# Antibody Fv designs against a molybdopterin synthase sulfur carrier subunit

Target, the molybdopterin synthase sulfur carrier subunit from Puniceicoccus: MNTVTILYFGLLKEEAGVTEETISTELTTVSALYHNRATEHEISFPENSLKFARNEVFCDQHERINHGDTVAFMPPMAGG

Starting Fv (chains H: and L:, each numbered sequentially; residues without a prefix are the target's): VH: EVQLVQSGPELKKPGASVKVSCKASGYTFTLGVMNWVRQAPGQGLEWMGWINKYTGEPTYADDFKGRFVFSLDTSVSTAYLQISSLKAEDTAVYYCERRQKTSNWGQGTLVTVSS VL: DIQVTQSPSSLSASVGDRVTITCITSTDVEIIINWYQQKPGKVPKLLISGTSHLQPGVPSRFSGSGSGTDFTLTISSLQPEDVATYYCLQTPKPPRTFGQGTKVEIK

The two are predicted to dock like this:
């Protein structure tokens, strides 16, 4: 069981209804974490449309998460 | 303020089709999902599924795979539930619901299927 | 699909009584229970999300708890305005499943 802090940026703040939350979880990857949170918050953005960071360093969805990590979910940038 | 306004009650015969609308206002329509929930007279709530309003992809509960179709028209901020080949057992109130910061329910649409 | 068994199906209690409603799920994997209240003739209202998070404007006499397969909604002191049918909803993973409902009445 790991404690992880999740930060929601841009439109994800509006979709999730929170800017930050801390959860205890057995999930081990950024991808699994996103799917869990997106399902809970009924978020519409597919995983492949987002950018991720772990502890303020950009990462991909396969990044492993550890106890005490802060994981950021960032929506797609505007086109153009 | 967020509002979900559903189309009015429908009286249909078995074998017909019905399309229930759920018009949203007060928020950016393409955010989140739209849930559909059924309640037969005197019965409990049944989660029918949802449609992702960003991708348009529906997800159905097992009992609602087939004759039940969710769709969207984002140009008018409206979600739709279409039921084909209506049966008497489809008689129910059908709700749309969204949950982001708050949970908002449409007022419900009574569909009555009677011969 | 995840099965959800809600009990009791109905109850009758006096004003001021402690009321407990239970939902049991068929799996303990990643279960979150939301609780809804539906007063006669009204649309459902979300009371508790995330198993235990009270929604804004919901009286503090309502609380949710549980883990694994066993989840409860508690009304610490039943009030006349709490006459309603209560439903749990298993989340987050689709397909989601409502419990059968518990009708709460005043004696």
């Amino acid at each position: 069981m790991n404690t992880v802090t999740i930060l929601y940026f841009g439109l994800l703040k509006e979709e999730a209804g929170v800017t930050e939350e801390t959860i205890s979880t057995e999930l081990t990857t950024v991808s699994a974490l996103y799917h869990n949170r997106a399902t809970e918050h009924e978020i519409s953005f597919p995983e492949n449309s987002l950018k991720f960071a772990r502890n303020e360093v950009f990462c991909d969805q396969h990044e492993r998460i550890n106890h005490g990590d802060t994981v950021a979910f960032m929506p797609p940038m505007a086109g153009g | 303020e967020v509002q979900l306004v559903q189309s009015g009650p429908e009286l249909k015969k078995p074998g017909a089709s019905v399309k229930v609308s759920c018009k949203a206002s007060g928020y950016t329509f393409t955010l989140g999902v739209m849930n559909w929930v059924r309640q037969a007279p005197g019965q409990g709530l049944e989660w029918m599924g949802w449609i992702n309003k960003y991708t348009g992809e529906p997800t159905y509960a097992d009992d609602f795979k087939g004759r039940f179709v969710f769709s969207l028209d984002t140009s008018v901020s409206t979600a739709y539930l279409q039921i084909s080949s209506l049966k008497a057992e489809d008689t129910a109130v059908y709700y749309c619901e969204r949950r982001q910061k708050t949970s908002n329910w449409g007022q419900g649409t009574l569909v009555t299927v009677s011969s | 699909d995840i099965q959800v068994t809600q009990s009791p199906s109905s109850l009758s209690a006096s004003v001021g009584d402690r009321v407990t409603i239970t939902c049991i799920t068929s799996t303990d994997v990643e279960i979150i229970i939301n609780w809804y209240q539906q007063k006669p003739g009204k649309v459902p209202k979300l009371l508790i999300s995330g198993t235990s998070h009270l929604q804004p404007g919901v009286p503090s006499r309502f609380s949710g708890s549980g883990s694994g397969t066993d989840f409860t909604l508690t009304i610490s002191s039943l009030q006349p305005e709490d006459v309603a049918t209560y439903y749990c909803l298993q989340t987050p993973k689709p397909p989601r499943t409502f419990g059968q409902g518990t009708k709460v009445e005043i004696k």

All structures and effects on binding were computed by a predictive model, and none was measured.

## CDR-H1 and CDR-H2

Design 1 carried H:p.Leu31Arg/H:p.Val33Gly, and predicted affinity decreased sharply from the starting Fv. Both positions lay in CDR-H1. H:Leu31 had rested against Leu11, Glu14 and Glu15 of a target helix, while H:Val33 had lain against Glu42 and shared a backbone hydrogen bond with it. The variant could not be placed reliably on the target. Lost nonpolar contact or a looser loop might have been responsible, but the two swaps could not be separated.

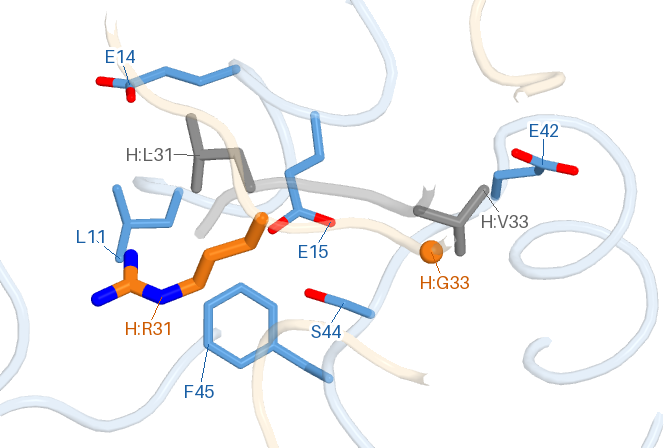
H:p.Leu31Arg/H:p.Val33Gly near target Leu11, Glu14, Glu15 and Glu42, with old side chains in gray, new ones in orange and target residues in blue. Dashes in these pictures mark polar contacts in a single prediction; the text counts only contacts that most of the models share.

Design 2 made the single swap H:p.Leu31Asp, which also caused a large decrease in predicted affinity. Again no dependable binding mode emerged. Aspartate would offer little to Leu11 and bring a negative charge toward Glu14 and Glu15. As neither design with a charge here had fared well, the site probably depended on the hydrophobic surface of leucine.

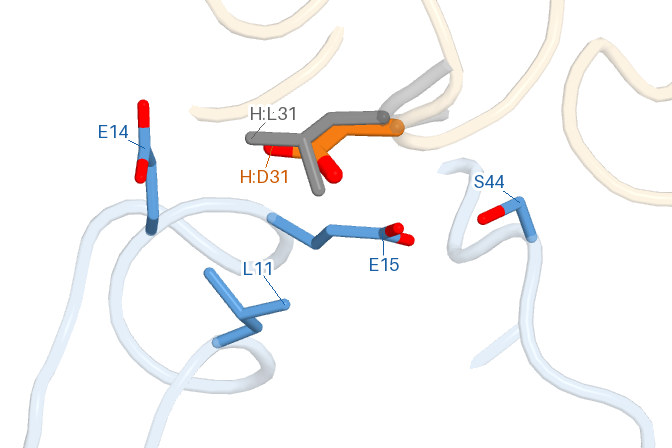
H:p.Leu31Asp, laid onto the earlier design's pose, with target Leu11, Glu14 and Glu15.

With H:p.Val33Asn/H:p.Trp50Tyr in design 3, predicted affinity fell steeply. H:Val33 and H:Trp50 of CDR-H2 had both pressed against Glu42, in a target loop, and the model could not settle on a complex without them. A polar amide and a smaller ring may have enclosed the glutamate less snugly, although the share of each swap was unknown.

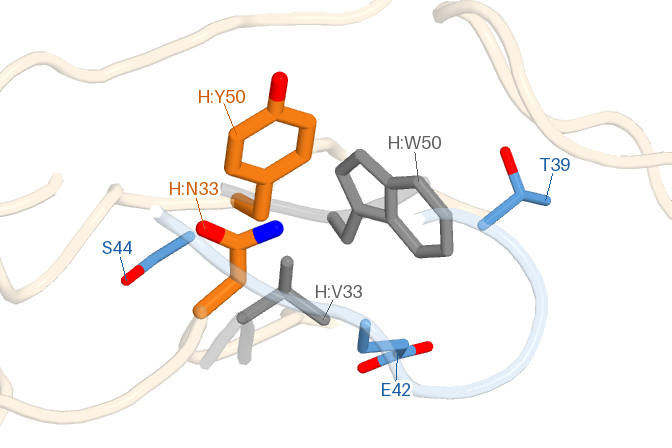
H:p.Val33Asn/H:p.Trp50Tyr with target Thr39, Glu42 and Ser44.

Design 4 combined H:p.Val33Asn/H:p.Asn52Arg, and predicted affinity was again far lower. Besides losing the valine beside Glu42, it gave up the CDR-H2 asparagine that had nestled against Ser44 and hydrogen-bonded to its backbone. Arginine might have been too long to make that bond, but the modelled complex was too uncertain to show this, and either swap could have been at fault. The starting Fv remained the running best.

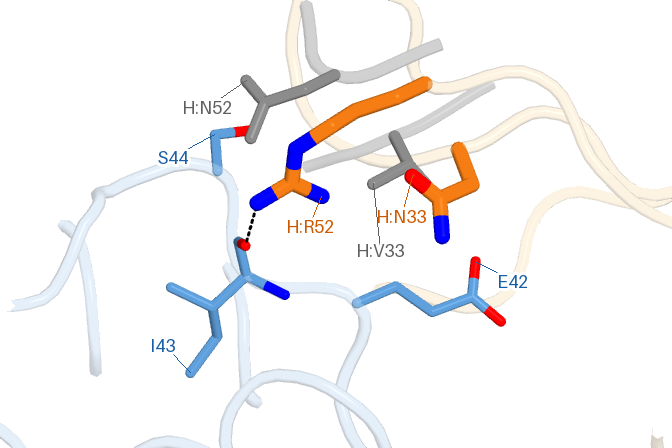
H:p.Val33Asn/H:p.Asn52Arg with target Glu42, Ile43 and Ser44.

## The light-chain loops and CDR-H3

Design 5 introduced L:p.Val29Lys in CDR-L1, and predicted affinity increased, making it the running best. Neither valine nor lysine kept a consistent contact with the target, so the contacts did not explain the gain. A longer-range attraction to nearby Glu26 was one possibility.

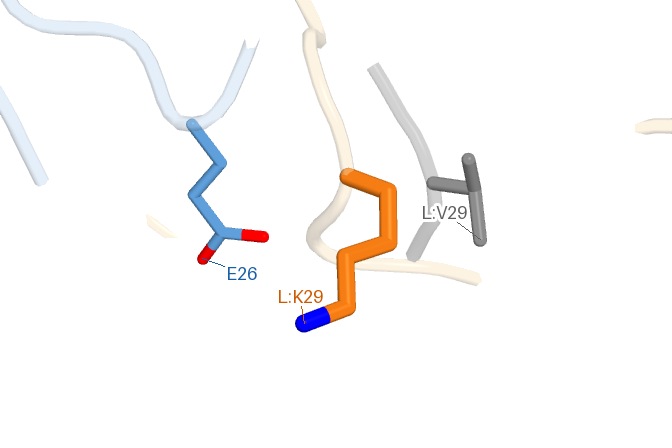
L:p.Val29Lys with target Glu26.

In design 6, H:p.Arg99Leu decreased predicted affinity and was not kept. This CDR-H3 arginine had formed salt bridges with Glu40 and Glu42 and a hydrogen bond to the Glu40 backbone. Leucine only grazed Glu40, His41 and Glu42, and the hydrogen bond from L:Thr91 to Glu40 also disappeared. This acidic patch seemed to prefer a positively charged partner.

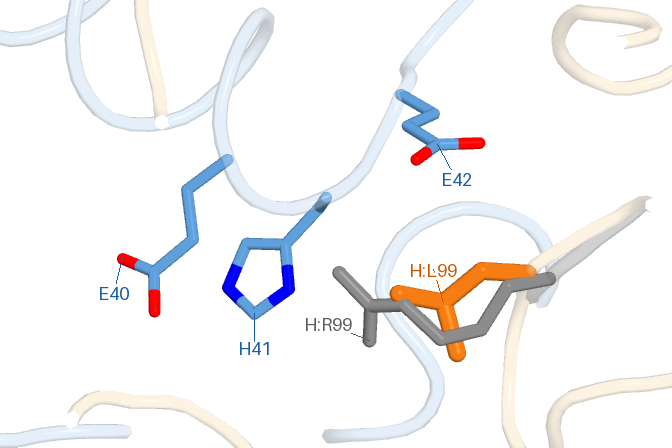
H:p.Arg99Leu with target Glu40, His41 and Glu42.

Design 7, with L:p.Pro92Ser in CDR-L3, gave a large increase in predicted affinity and became the running best. Proline had lain against Thr39 and Glu40, whereas serine merely brushed Thr39. Elsewhere, L:Glu30 came to rest on Thr25 and Leu27, and L:Arg96 gained a hydrogen bond to the Glu40 backbone. Meanwhile, backbone hydrogen bonds were lost from H:Thr30 and H:Gly32 to Ser44 and from H:Val33 to Glu42. Removing the rigid proline may have let the Fv settle more favorably on its light-chain side, since serine itself contributed little contact.

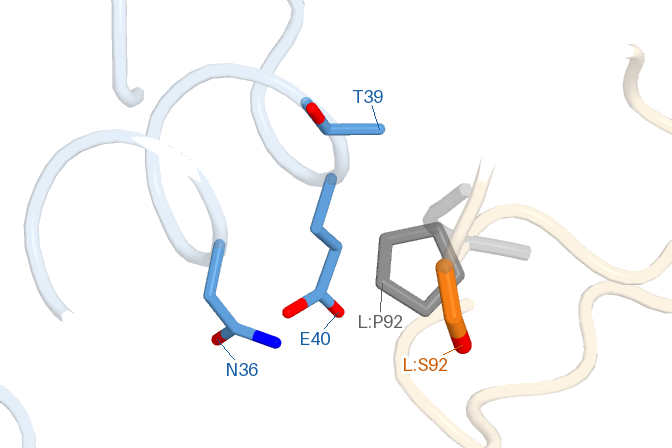
L:p.Pro92Ser with target Asn36, Thr39 and Glu40.

Design 8 carried H:p.Arg99Ile, and predicted affinity dropped far below the running best. The arginine, by then hydrogen-bonded to the Glu40 backbone without its earlier salt bridges, gave way to an isoleucine that leaned on Glu42 and bonded to it through its own backbone. H:Gly32 also regained its bond to Ser44. These additions did not compensate, suggesting, as with leucine, that an uncharged hydrocarbon side chain suited the acidic surroundings poorly.

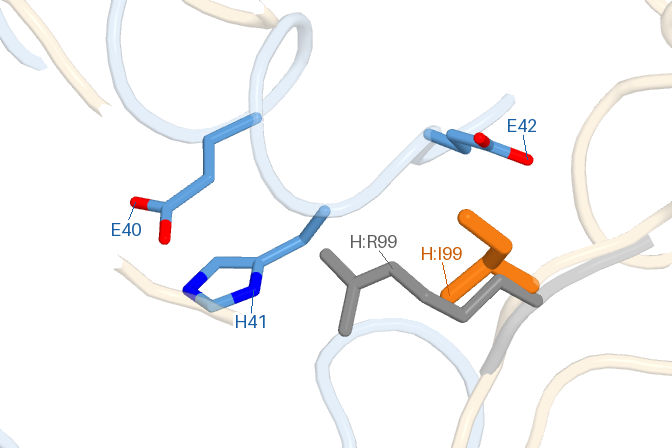
H:p.Arg99Ile with target Glu40, His41 and Glu42.

## Around target Glu15 and Glu42

A large decrease in predicted affinity followed H:p.Gly32His in design 9. Histidine preserved the glycine's backbone hydrogen bond to Glu15, added one to the backbone of that residue, and touched both Glu15 and Glu42. The backbone bonds of H:Thr30 to Ser44 and H:Val33 to Glu42 returned, but H:Gln100 lost its contact with Glu15. The added contacts did not account for the decrease; the ring may have crowded a spot better left to glycine.

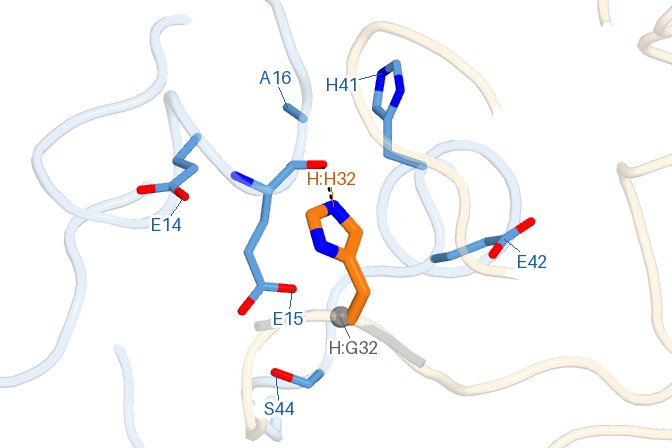
H:p.Gly32His with target Glu15, Glu42 and Ser44.

Design 10 paired H:p.Lys101Thr/L:p.Arg96Pro, and predicted affinity decreased greatly. At H:101 in CDR-H3, lysine had only skimmed Gly17, and threonine was similarly marginal near Glu14 and Gly17. L:Arg96 in CDR-L3, however, had hydrogen-bonded to the backbones of Thr39 and Glu40 and lain against Glu42 in a salt bridge. Proline held no lasting contact. A salt bridge from H:Arg99 to Glu42 and the H:Gly32 bond to Ser44 did not make up the difference. Losing L:Arg96 was the likelier cause, though it was not tested alone.

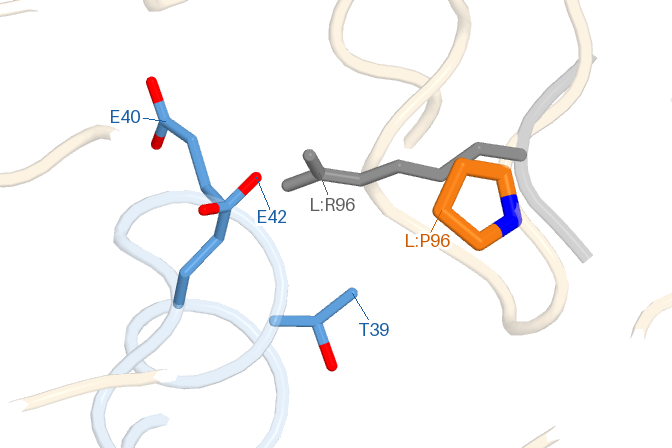
L:p.Arg96Pro with target Thr39, Glu40 and Glu42.

## The target's Ser44 loop and the CDR3 loops

Design 11 brought together H:p.Tyr54Leu/H:p.Arg99Lys, which increased predicted affinity, and both swaps passed into the new running best. In CDR-H2, tyrosine had covered Ser44, Phe45 and Pro46, and leucine retained the contacts with Ser44 and Phe45. Lysine gave up the hydrogen bond to the Glu40 backbone and only lightly touched His41 and Glu42, but unlike leucine or isoleucine at H:99, it preserved the positive charge. The thinner contacts did not explain the gain, and neither swap could be credited alone.

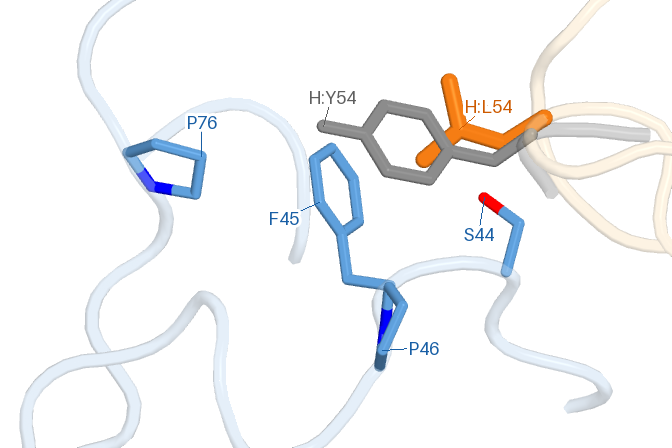
H:p.Tyr54Leu with target Ser44, Phe45 and Pro46.

For design 12, H:p.Gly32Met/H:p.Asn52His, predicted affinity was much lower than for the running best. The glycine had bonded through its backbone to Glu15, and the asparagine to the backbone of Ser44. With larger residues at both sites, no trustworthy complex was obtained. Crowding was plausible and agreed with the earlier histidine at H:32, but the effects were not separable.

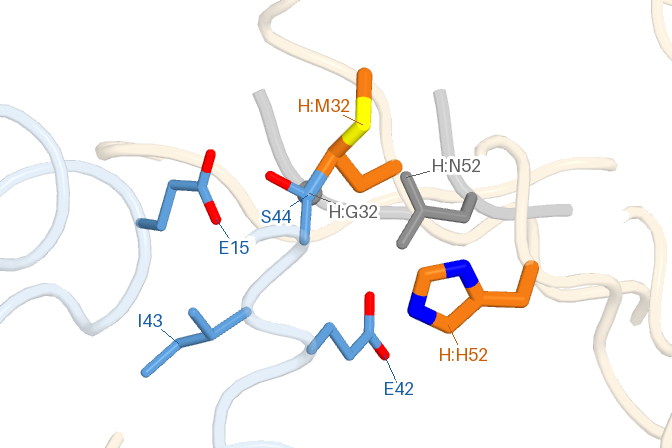
H:p.Gly32Met/H:p.Asn52His with target Glu15, Glu42 and Ser44.

The swap H:p.Thr55Phe in design 13 decreased predicted affinity by a wide margin. Threonine and phenylalanine both sat against Pro46 from CDR-H2, so the contacts offered no explanation. Aromatic rings often stack well on proline, but here the extra bulk brought no new partner.

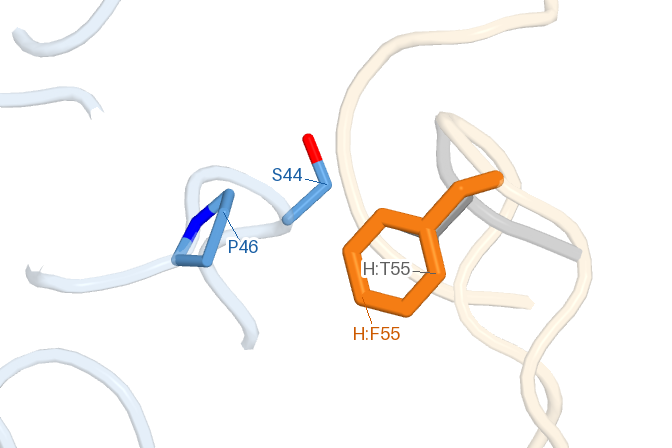
H:p.Thr55Phe with target Ser44 and Pro46.

Design 14, L:p.Thr91Ser, left predicted affinity essentially unchanged and was not carried forward. Both small hydroxyl side chains made only glancing contact with Thr39 and Glu40 from CDR-L3, while H:Lys99 settled against Glu42 in the variant. The threonine methyl group appeared to matter little.

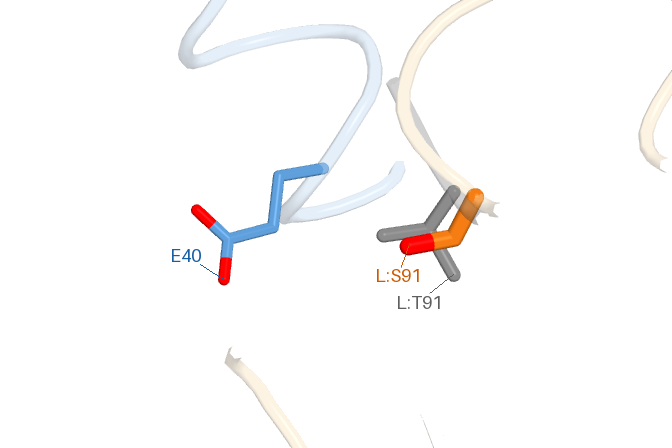
L:p.Thr91Ser with target Glu40.

Predicted affinity decreased with H:p.Gln100Arg in design 15. The CDR-H3 glutamine had rested on Glu15, and arginine exchanged that contact for a salt bridge with Glu14. An exposed ion pair competes with water and may have been worth less than the close fit it replaced.

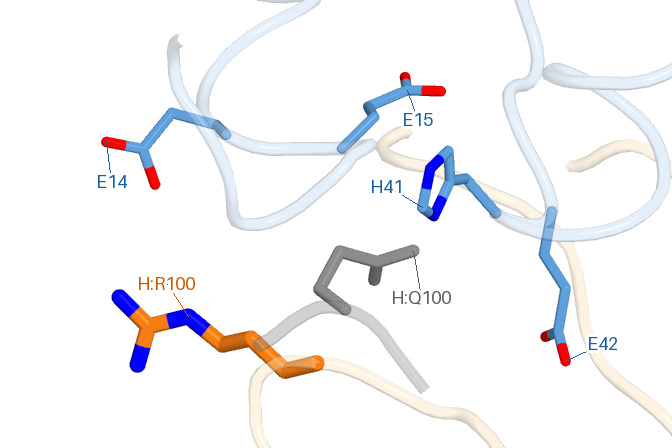
H:p.Gln100Arg with target Glu14 and Glu15.

Design 16 tested H:p.Asn52Arg alone, and predicted affinity decreased sharply. The snug contact with Ser44 and the hydrogen bond to its backbone were lost, leaving arginine in faint contact with Ile43 and Ser44. Together with the paired swaps to arginine and histidine, this suggested that the site called for a short amide.

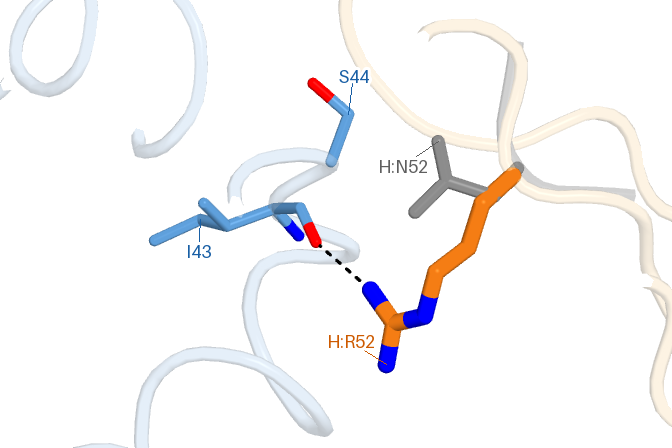
H:p.Asn52Arg with target Ile43 and Ser44.

## The overall best design

Design 11 was the best overall, with a predicted affinity far above that of the starting Fv and a confidently modelled interface. It carried H:p.Tyr54Leu/H:p.Arg99Lys/L:p.Val29Lys/L:p.Pro92Ser. In this complex L:Lys29 formed a salt bridge with Glu26, a contact not seen consistently when the swap was introduced.

Its sequence was: VH: EVQLVQSGPELKKPGASVKVSCKASGYTFTLGVMNWVRQAPGQGLEWMGWINKLTGEPTYADDFKGRFVFSLDTSVSTAYLQISSLKAEDTAVYYCERKQKTSNWGQGTLVTVSS VL: DIQVTQSPSSLSASVGDRVTITCITSTDKEIIINWYQQKPGKVPKLLISGTSHLQPGVPSRFSGSGSGTDFTLTISSLQPEDVATYYCLQTSKPPRTFGQGTKVEIK

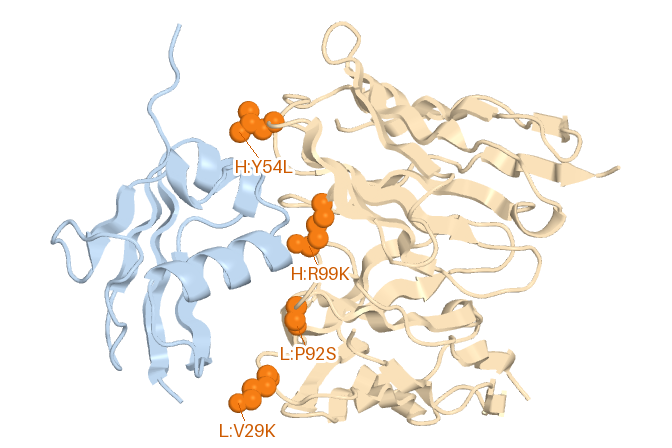
The whole final complex, with the target in pale blue, the binder in pale orange and side chains that differ from the start as orange spheres.

## What the predictions favored on this target

The interface centered on target Thr39, Glu40 and Glu42. Here the predictions favored L:Arg96, which bound both backbone and carboxylate, and a positive residue at H:99. H:Val33 and H:Trp50 flanked Glu42, although both were changed only in pairs, and the untested H:Asn35 hydrogen-bonded to it.

At the helix bearing Leu11 and Glu15, the preferred residues were hydrophobic leucine at H:31, glycine at H:32 and neutral glutamine at H:100. Along Ser44 to Pro46, they were a short amide at H:52 and a small residue at H:55, with leucine accommodated at H:54. On the light chain, the predictions favored lysine at L:29 near Glu26 and serine over proline at L:92, and accepted either serine or threonine at L:91.

They argued against aspartate at H:31, aliphatic residues at H:99 and added bulk at H:32, H:52 or H:55. Although the site was acidic, arginine at H:52 or H:100 lowered predicted affinity, so positive charge appeared useful only where it did not displace a close-fitting contact.